Engineer: Which surface does this 85-residue minibinder cover on its target, the MGS-like domain of the carbamoyl phosphate synthase large chain from Leuconostoc citreum?

Target: IKVPQYGNVLFTVADADKAEAINLAKRFNNLGFALFATSGTGAHFAEQNLPVDILDKIAESDNNSVAALRSQRLQVVINTTQADDRAESDGRLIRNAAIENAVPLFTALDTVSAFLDVLESRSFTVNEMK

Starting binder: SLSELSKAILRVVVERGKELMRNIDNYSIKELEDIIHSYQNSINEVKRIKALPGSDKKILAKAIELRTNIKNMLIERVKRLKAMQ

Predicted structure:
Amino acid sequence: IKVPQYGNVLFTVADADKAEAINLAKRFNNLGFALFATSGTGAHFAEQNLPVDILDKIAESDNNSVAALRSQRLQVVINTTQADDRAESDGRLIRNAAIENAVPLFTALDTVSAFLDVLESRSFTVNEMK
Amino acid sequence: SLSELSKAILRVVVERGKELMRNIDNYSIKELEDIIHSYQNSINEVKRIKALPGSDKKILAKAIELRTNIKNMLIERVKRLKAMQ
Repeated sequence: IKVPQYGNVLFTVADADKAEAINLAKRFNNLGFALFATSGTGAHFAEQNLPVDILDKIAESDNNSVAALRSQRLQVVINTTQADDRAESDGRLIRNAAIENAVPLFTALDTVSAFLDVLESRSFTVNEMK
Repeated sequence: SLSELSKAILRVVVERGKELMRNIDNYSIKELEDIIHSYQNSINEVKRIKALPGSDKKILAKAIELRTNIKNMLIERVKRLKAMQ
């Protein structure tokens, strides 16, 4: 029987959100998710000693977020933007790819926190039953 | 379940709203503008979740109302602060 990889979550967030994103990423990691991030967000995570796999910019390599979304490697995408984001940014391409490939997409950290509250309740309950 | 998520969303909205209001005097114009943007994104996302089968529509409508009321107050505060510059 194949040992399942429980889940992969991609973080790509605005600078203003990076501090809260670290706390949320720790919660995902504690649940058994593997963390993925774009380079700016990933560098911030690495500074906090979070294990993170960095996905390259879409223009720079085939090991990028859109490729990961198309191959169904990611189970959750968390993307927040500044008000002045360009229409051609990687964030827009990532959001579109998540939608096209039916990968759950969160665009606000409040709702991610609520989602984690629910997952942690279920994970805690499952562990108690074993 | 989306019902459980709906309840968790309202709890987060109330809790963070209270914290924001306790610290309202400590935010710069730039910080307030960032919070307004974040609140608009949150409102839009909660509306999408509310449209899903199984969501608790009344709970999510209340969450949207609370976030909208605070967002509007922040917009007015930014206007007042800018007028003082």

Analyst: It covers a target helix bearing nonpolar A114, F115 and V118 among charged D110, D117 and R122, along with nearby E20 and the loops around Q82 and T107. Binder helix 1 lies along that helix, helix 2 meets the loops, and helix 3 reaches target D110. All structures and binding outcomes here are computed, not measured. Each design is compared with the parent sequence, meaning the best binder so far.

Engineer: Binder R48, in helix 2, only grazes target T107. Is R48E expected to enhance or reduce affinity?

Analyst: It is expected to reduce it. The glutamate finds no lasting partner, although binder H37 and E45 gain hydrogen bonds to the target backbone. The charge reversal may be unfavorable near an already acidic surface.

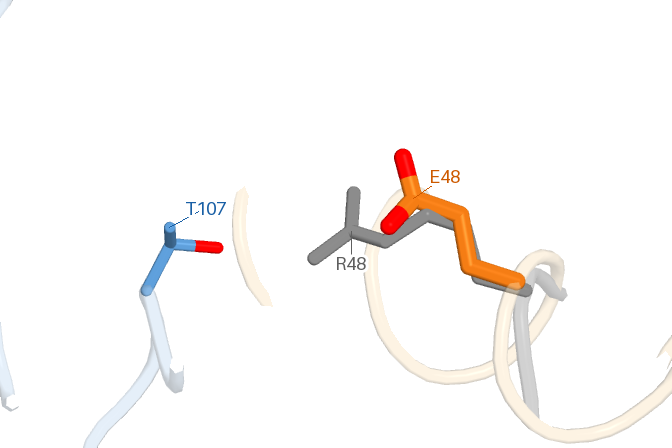
R48E beside target T107, with the old side chain gray, the new one orange and the target's residues blue. Dashes in these pictures mark polar contacts in a single prediction; the text goes by what most predictions agree on, which may be fewer bonds.

Engineer: Binder R16, in helix 1, forms salt bridges with target E20 and D110. Does R16V give better predicted affinity than the parent sequence?

Analyst: No, far poorer. Valine keeps no hold on the target. Losing the charge pairing may hurt this parent, as may putting a beta-branched residue into a helix.

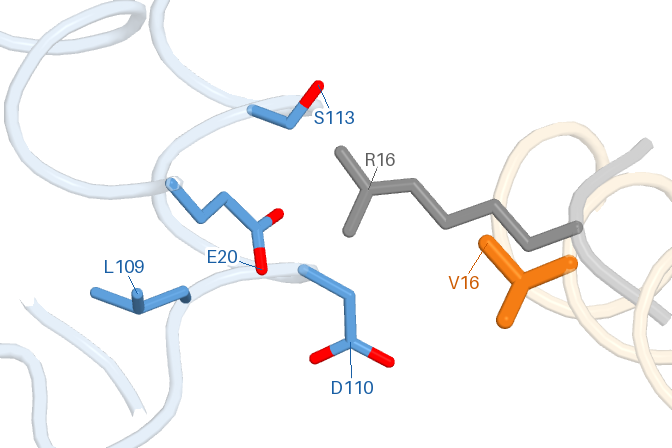
R16V with target E20, L109, D110 and S113.

Engineer: Binder V12, also in helix 1, rests against target D110 and A114. Where do the predictions sort V12Q: stronger binder, weaker binder or no change?

Analyst: Much weaker binder. Glutamine still meets target A114 and hydrogen-bonds to S113 and D117, but binder I9 loses its contact with target A114. The new bonds may not make up for disturbed packing in this parent.

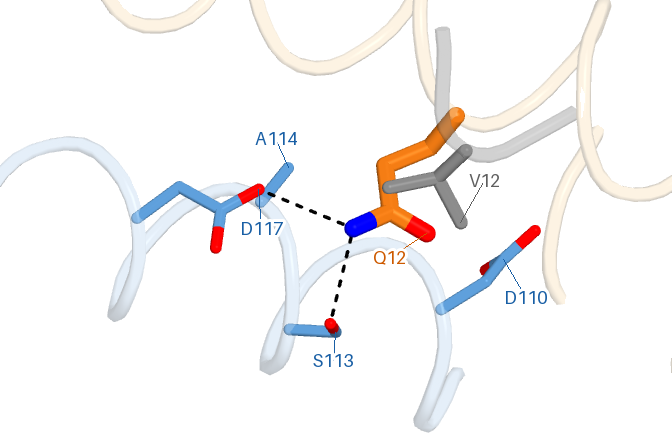
V12Q with target D110, S113, A114 and D117.

Engineer: V12D replaces the same valine with an acid. Which predicted label fits: beneficial, detrimental or neutral?

Analyst: Strongly detrimental. This binder cannot be placed reliably on the target, so its contacts are unknown. Repulsion from target D110 and D117 is a plausible cause.

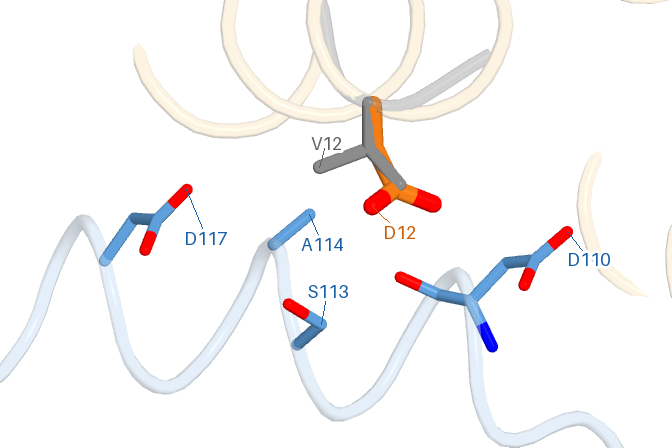
V12D laid onto the parent's pose, with target D110, S113, A114 and D117.

Engineer: True or false: V12I, which enlarges that side chain beside target D110 and A114, changes predicted binding very little.

Analyst: True. Isoleucine keeps the contact with target A114 but not D110. Its extra carbon seems to add nothing, and valine stays.

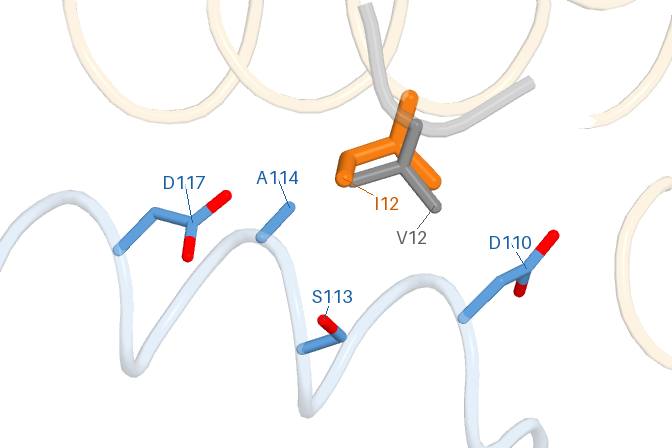
V12I with target D110, S113, A114 and D117.

Engineer: Neighboring binder V13 has no lasting contact with the target. Is V13G a help, a hindrance or neither for predicted binding?

Analyst: A large help, and this design becomes the parent sequence. Glycine has no lasting contact either, so the contacts do not explain the gain. Removing the side chain might let the binder's helices settle differently.

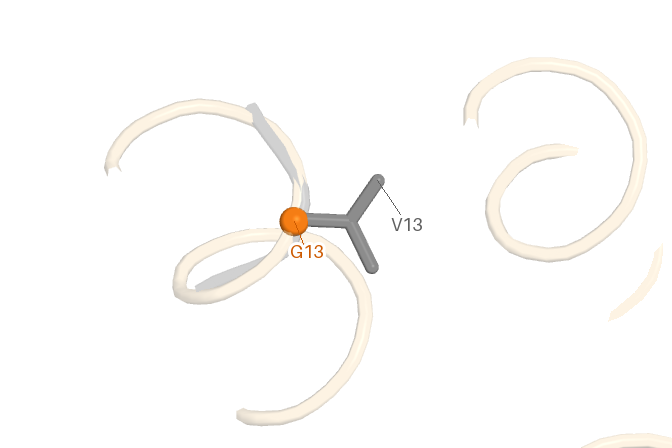
V13G, with no target residue close enough to draw.

Engineer: Binder E45, in helix 2, lies against target F106, T107, A108 and T111, hydrogen-bonding to both threonines and the T107 backbone. Should we expect E45D to enhance or reduce affinity?

Analyst: Expect it to enhance affinity, so E45D joins V13G in the parent sequence. Aspartate keeps those bonds and adds one to the backbone of target A108. Binder H37 gains a hydrogen bond to target T81 and binder N41 engages target T107, while binder I9 leaves target A114. The shorter acid probably draws helix 2 closer to the loops.

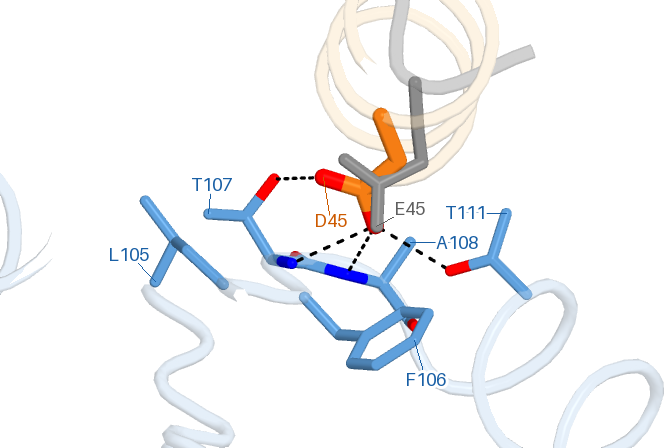
E45D with target L105, F106, T107, A108 and T111.

Engineer: Binder A8, in helix 1, sits on target A114. Does A8E improve modelled affinity over this new parent?

Analyst: No, it is about equal, and alanine stays. Glutamate reaches target A114, D117 and V118, but repulsion from D117 may cancel the added packing.

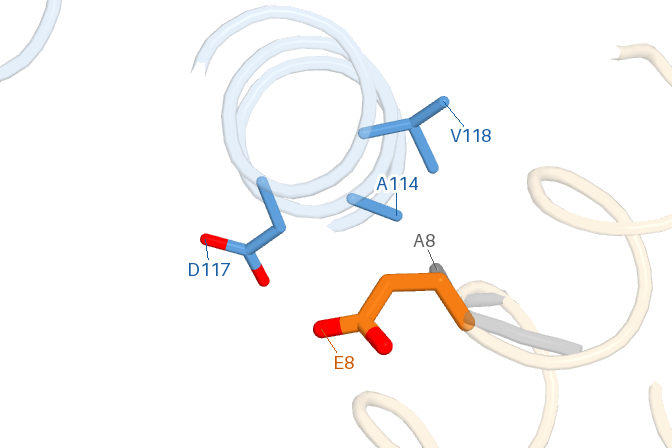
A8E with target A114, D117 and V118.

Engineer: Binder S1, at the chain's tip, brushes target V118 and R122. Is S1Q predicted to give a stronger binder, a weaker one or no change?

Analyst: No change. Glutamine lies against target R122 and hydrogen-bonds to it, but a bond from a presumably mobile terminus may be worth little.

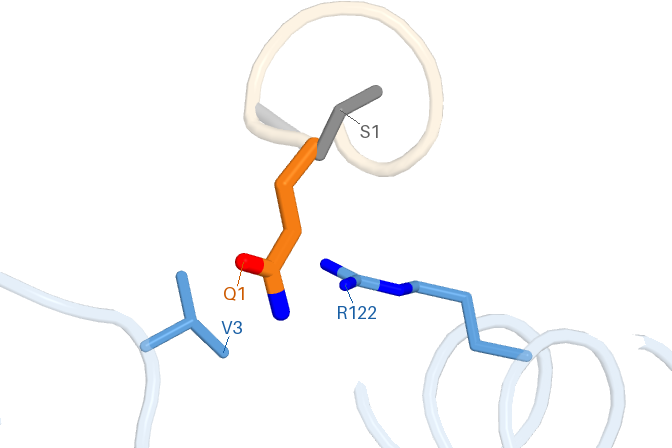
S1Q with target V3 and R122.

Engineer: Binder E4, in helix 1, leans on target V118. Do the predictions label E4A beneficial, detrimental or neutral?

Analyst: Neutral. Alanine only skims target V118 and S123, which suggests that the glutamate's packing contributes little.

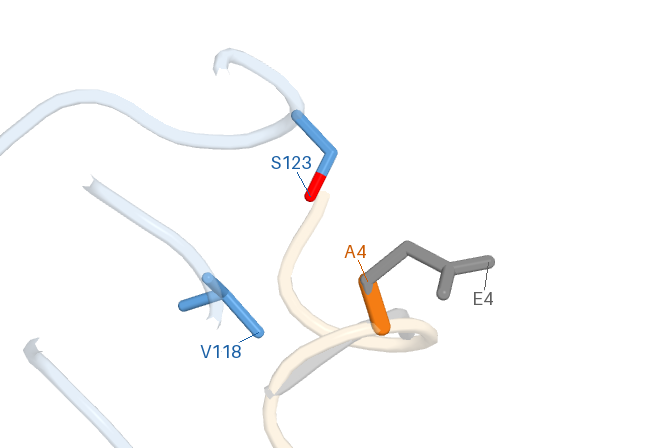
E4A with target V118 and S123.

Engineer: In this parent, binder R48 rests on target L105. True or false: R48K leaves predicted binding nearly unchanged.

Analyst: True. Lysine just grazes target L105, binder H37 loses its bond to the backbone of target Q82, and binder D34 comes near the like charge of target D84. Given the glutamate result, charge may matter more at position 48 than exact packing.

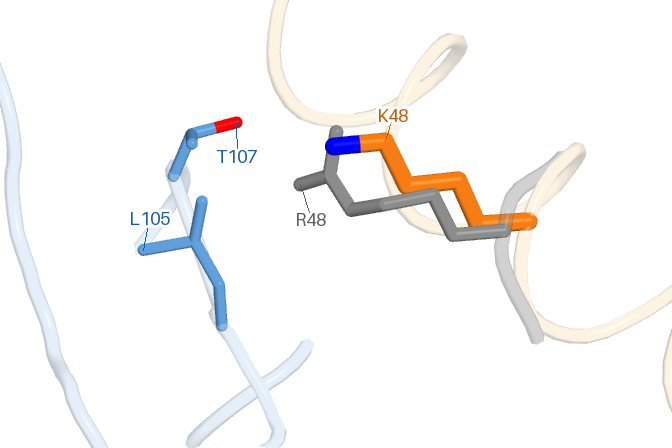
R48K with target L105 and T107.

Engineer: Binder L52, in the loop after helix 2, has no regular target partner. What is the predicted verdict on L52W: help, hindrance or neither?

Analyst: Neither, really. Tryptophan reaches target P104 and M129, but this patch at the rim may be too exposed to reward a large ring.

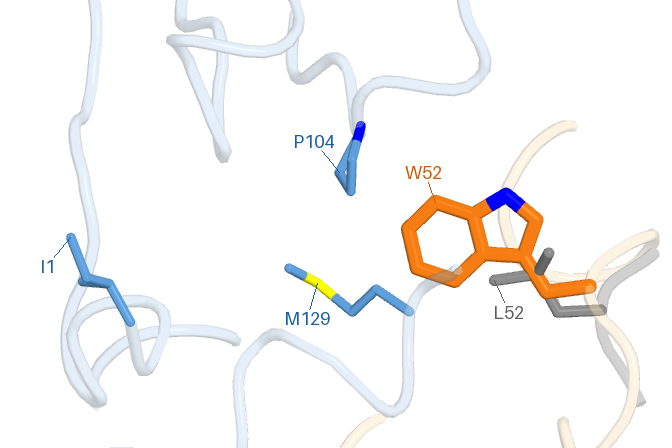
L52W with target I1, P104 and M129.

Engineer: Binder A51, at the end of helix 2, also lacks a lasting contact. Is A51K expected to raise or lower affinity?

Analyst: It is expected to do neither. Lysine finds no partner on the target and probably stays in solvent.

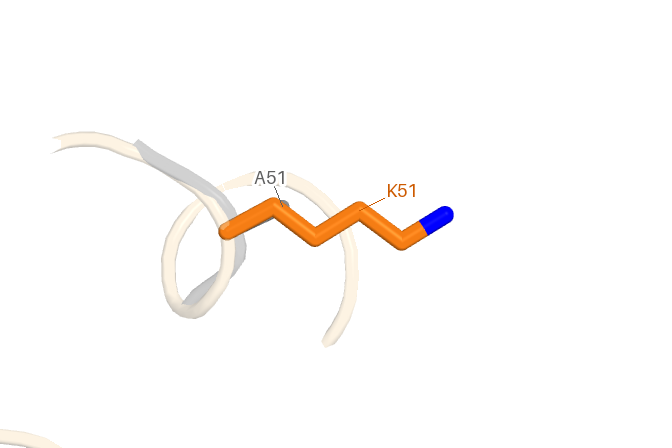
A51K, with no target residue close enough to draw.

Engineer: Binder V12 still touches target D110 and A114. Does V12H beat the parent sequence in predicted affinity?

Analyst: No, they are about equal. Histidine lies against target S113 and A114 and hydrogen-bonds to D117, while binder R16 switches its salt bridge from target E20 to D110. Glutamine makes similar contacts yet fares badly in the starting binder, so the parent carrying V13G and E45D may be more tolerant.

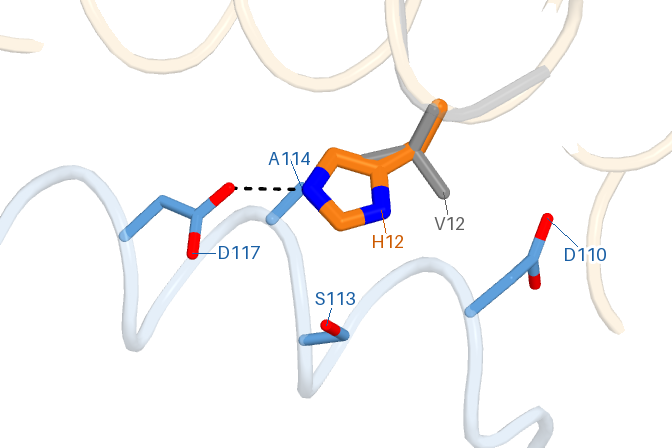
V12H with target D110, S113, A114 and D117.

Engineer: V12S puts a small polar group in place of that valine. Is the predicted bin stronger, weaker or no change?

Analyst: No change. Serine hydrogen-bonds to the backbone of target D110, perhaps offsetting the lost packing. Binder R16 again trades target E20 for D110, and binder D34 approaches target D84.

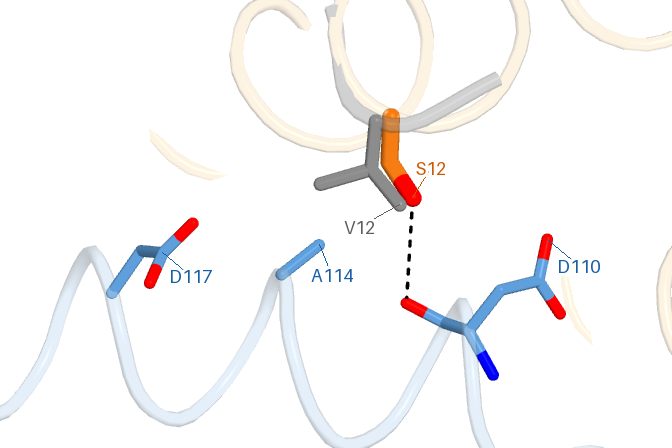
V12S with target D110, A114 and D117.

Engineer: In the parent sequence, binder R16 pairs with target E20 and lies against D110. Is R16A modelled as beneficial, detrimental or neutral?

Analyst: Neutral. Alanine gives up both contacts, so the salt bridge appears dispensable here. The large penalty for valine could reflect its poorer fit in a helix or the earlier parent, and these designs cannot separate the two.

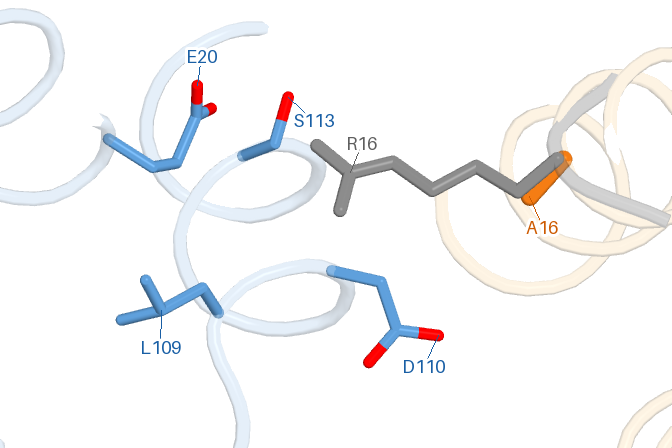
R16A with target E20, L109, D110 and S113.

Engineer: Back at binder S1, with its faint touch on target V118 and R122, true or false: S1Y changes predicted binding very little.

Analyst: False; predicted binding deteriorates sharply. Tyrosine nestles against target V3, V118, L119 and R122, and binder E4 gains a salt bridge to target R122, but binder R48 comes off target L105. The ring may tilt the binder, though the contacts do not clearly account for so large a loss.

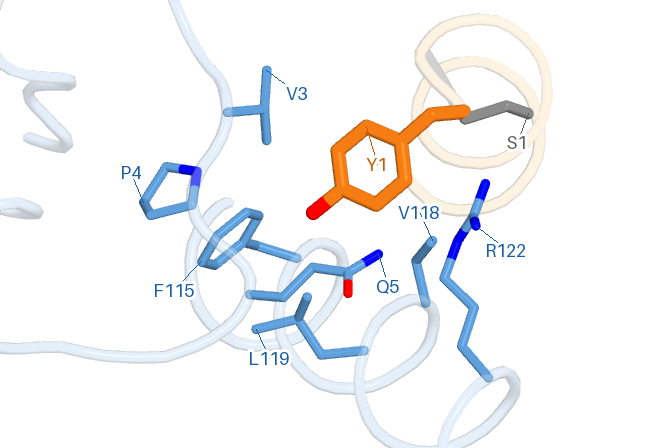
S1Y with target residues including V3, V118, L119 and R122.

Engineer: R16N replaces the binder arginine that meets target E20 and D110. Would you expect a help, a hindrance or neither?

Analyst: Neither, by prediction. Asparagine hardly reaches target D110. Binder K30 gains a salt bridge with target D84, and binder H37 loses its bond to the backbone of target Q82. As with alanine, this parent seems to manage without a charge at position 16.

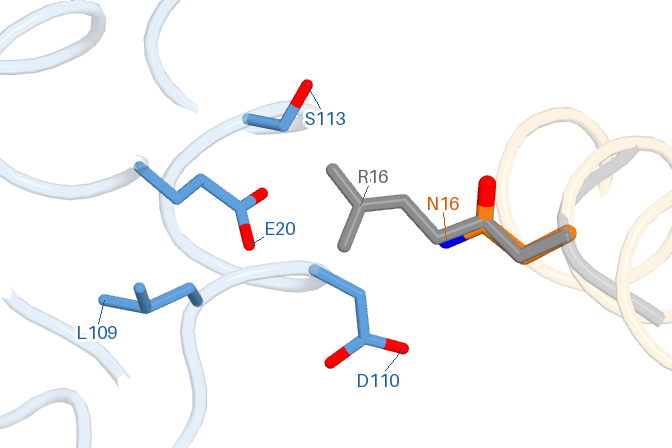
R16N with target E20, L109, D110 and S113.

Engineer: V12W puts a bulky ring where the binder's valine meets target D110 and A114. Is it expected to be affinity-enhancing or affinity-reducing?

Analyst: Expected to be neither. Like histidine, tryptophan covers target S113 and A114 and hydrogen-bonds to D117, with binder R16 shifting its salt bridge from target E20 to D110. The site seems open enough to exchange one set of contacts for another.

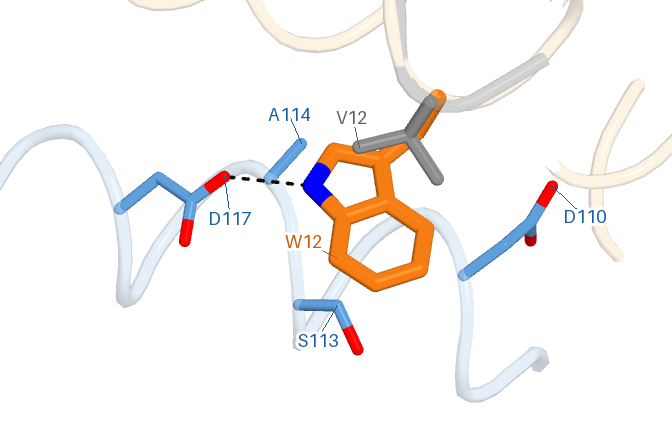
V12W with target D110, S113, A114 and D117.

Engineer: Which design is best overall?

Analyst: The one carrying V13G and E45D, which is predicted to bind far better than the start and has a confidently modelled interface.

Its sequence is: SLSELSKAILRVGVERGKELMRNIDNYSIKELEDIIHSYQNSINDVKRIKALPGSDKKILAKAIELRTNIKNMLIERVKRLKAMQ

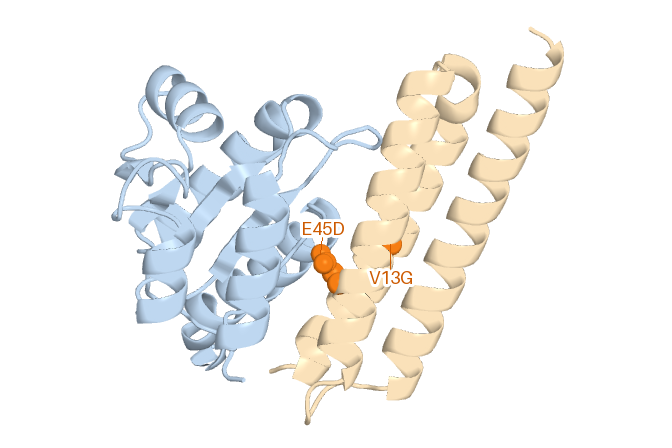
The whole final complex, with the target pale blue, the binder pale orange and the substituted positions, V13G and E45D, as orange spheres.

Engineer: So what does this target want from a binder?

Analyst: The predictions favor nonpolar packing on its helix and close hydrogen bonding to its loops. Binder L5, A8 and V12 cover the patch around target A114, flanked by salt bridges from binder R11 to target D117 and binder R67 to target D110. Binder D34 and H37 hold the target loop from T81 to A83, while binder N41 and S42 meet target T107 and D110, respectively. Of these binder positions, only 8 and 12 are varied, so the roles of the others rest on modelled contacts alone.

The clearest preferences are for glycine over valine at binder position 13, despite its lack of target contact, and for a short acid at 45, bonding to target T107, A108 and T111. Arginine or lysine suits binder position 48, and a modest nonpolar side chain suffices at 12.

The predictions argue against glutamate at 48, valine at 16 and glutamine or aspartate at 12, at least in the starting binder, and against tyrosine at 1 in the improved one. That improved binder tolerates several replacements at 12 and 16, but extra contacts at the rim bring it no predicted gain.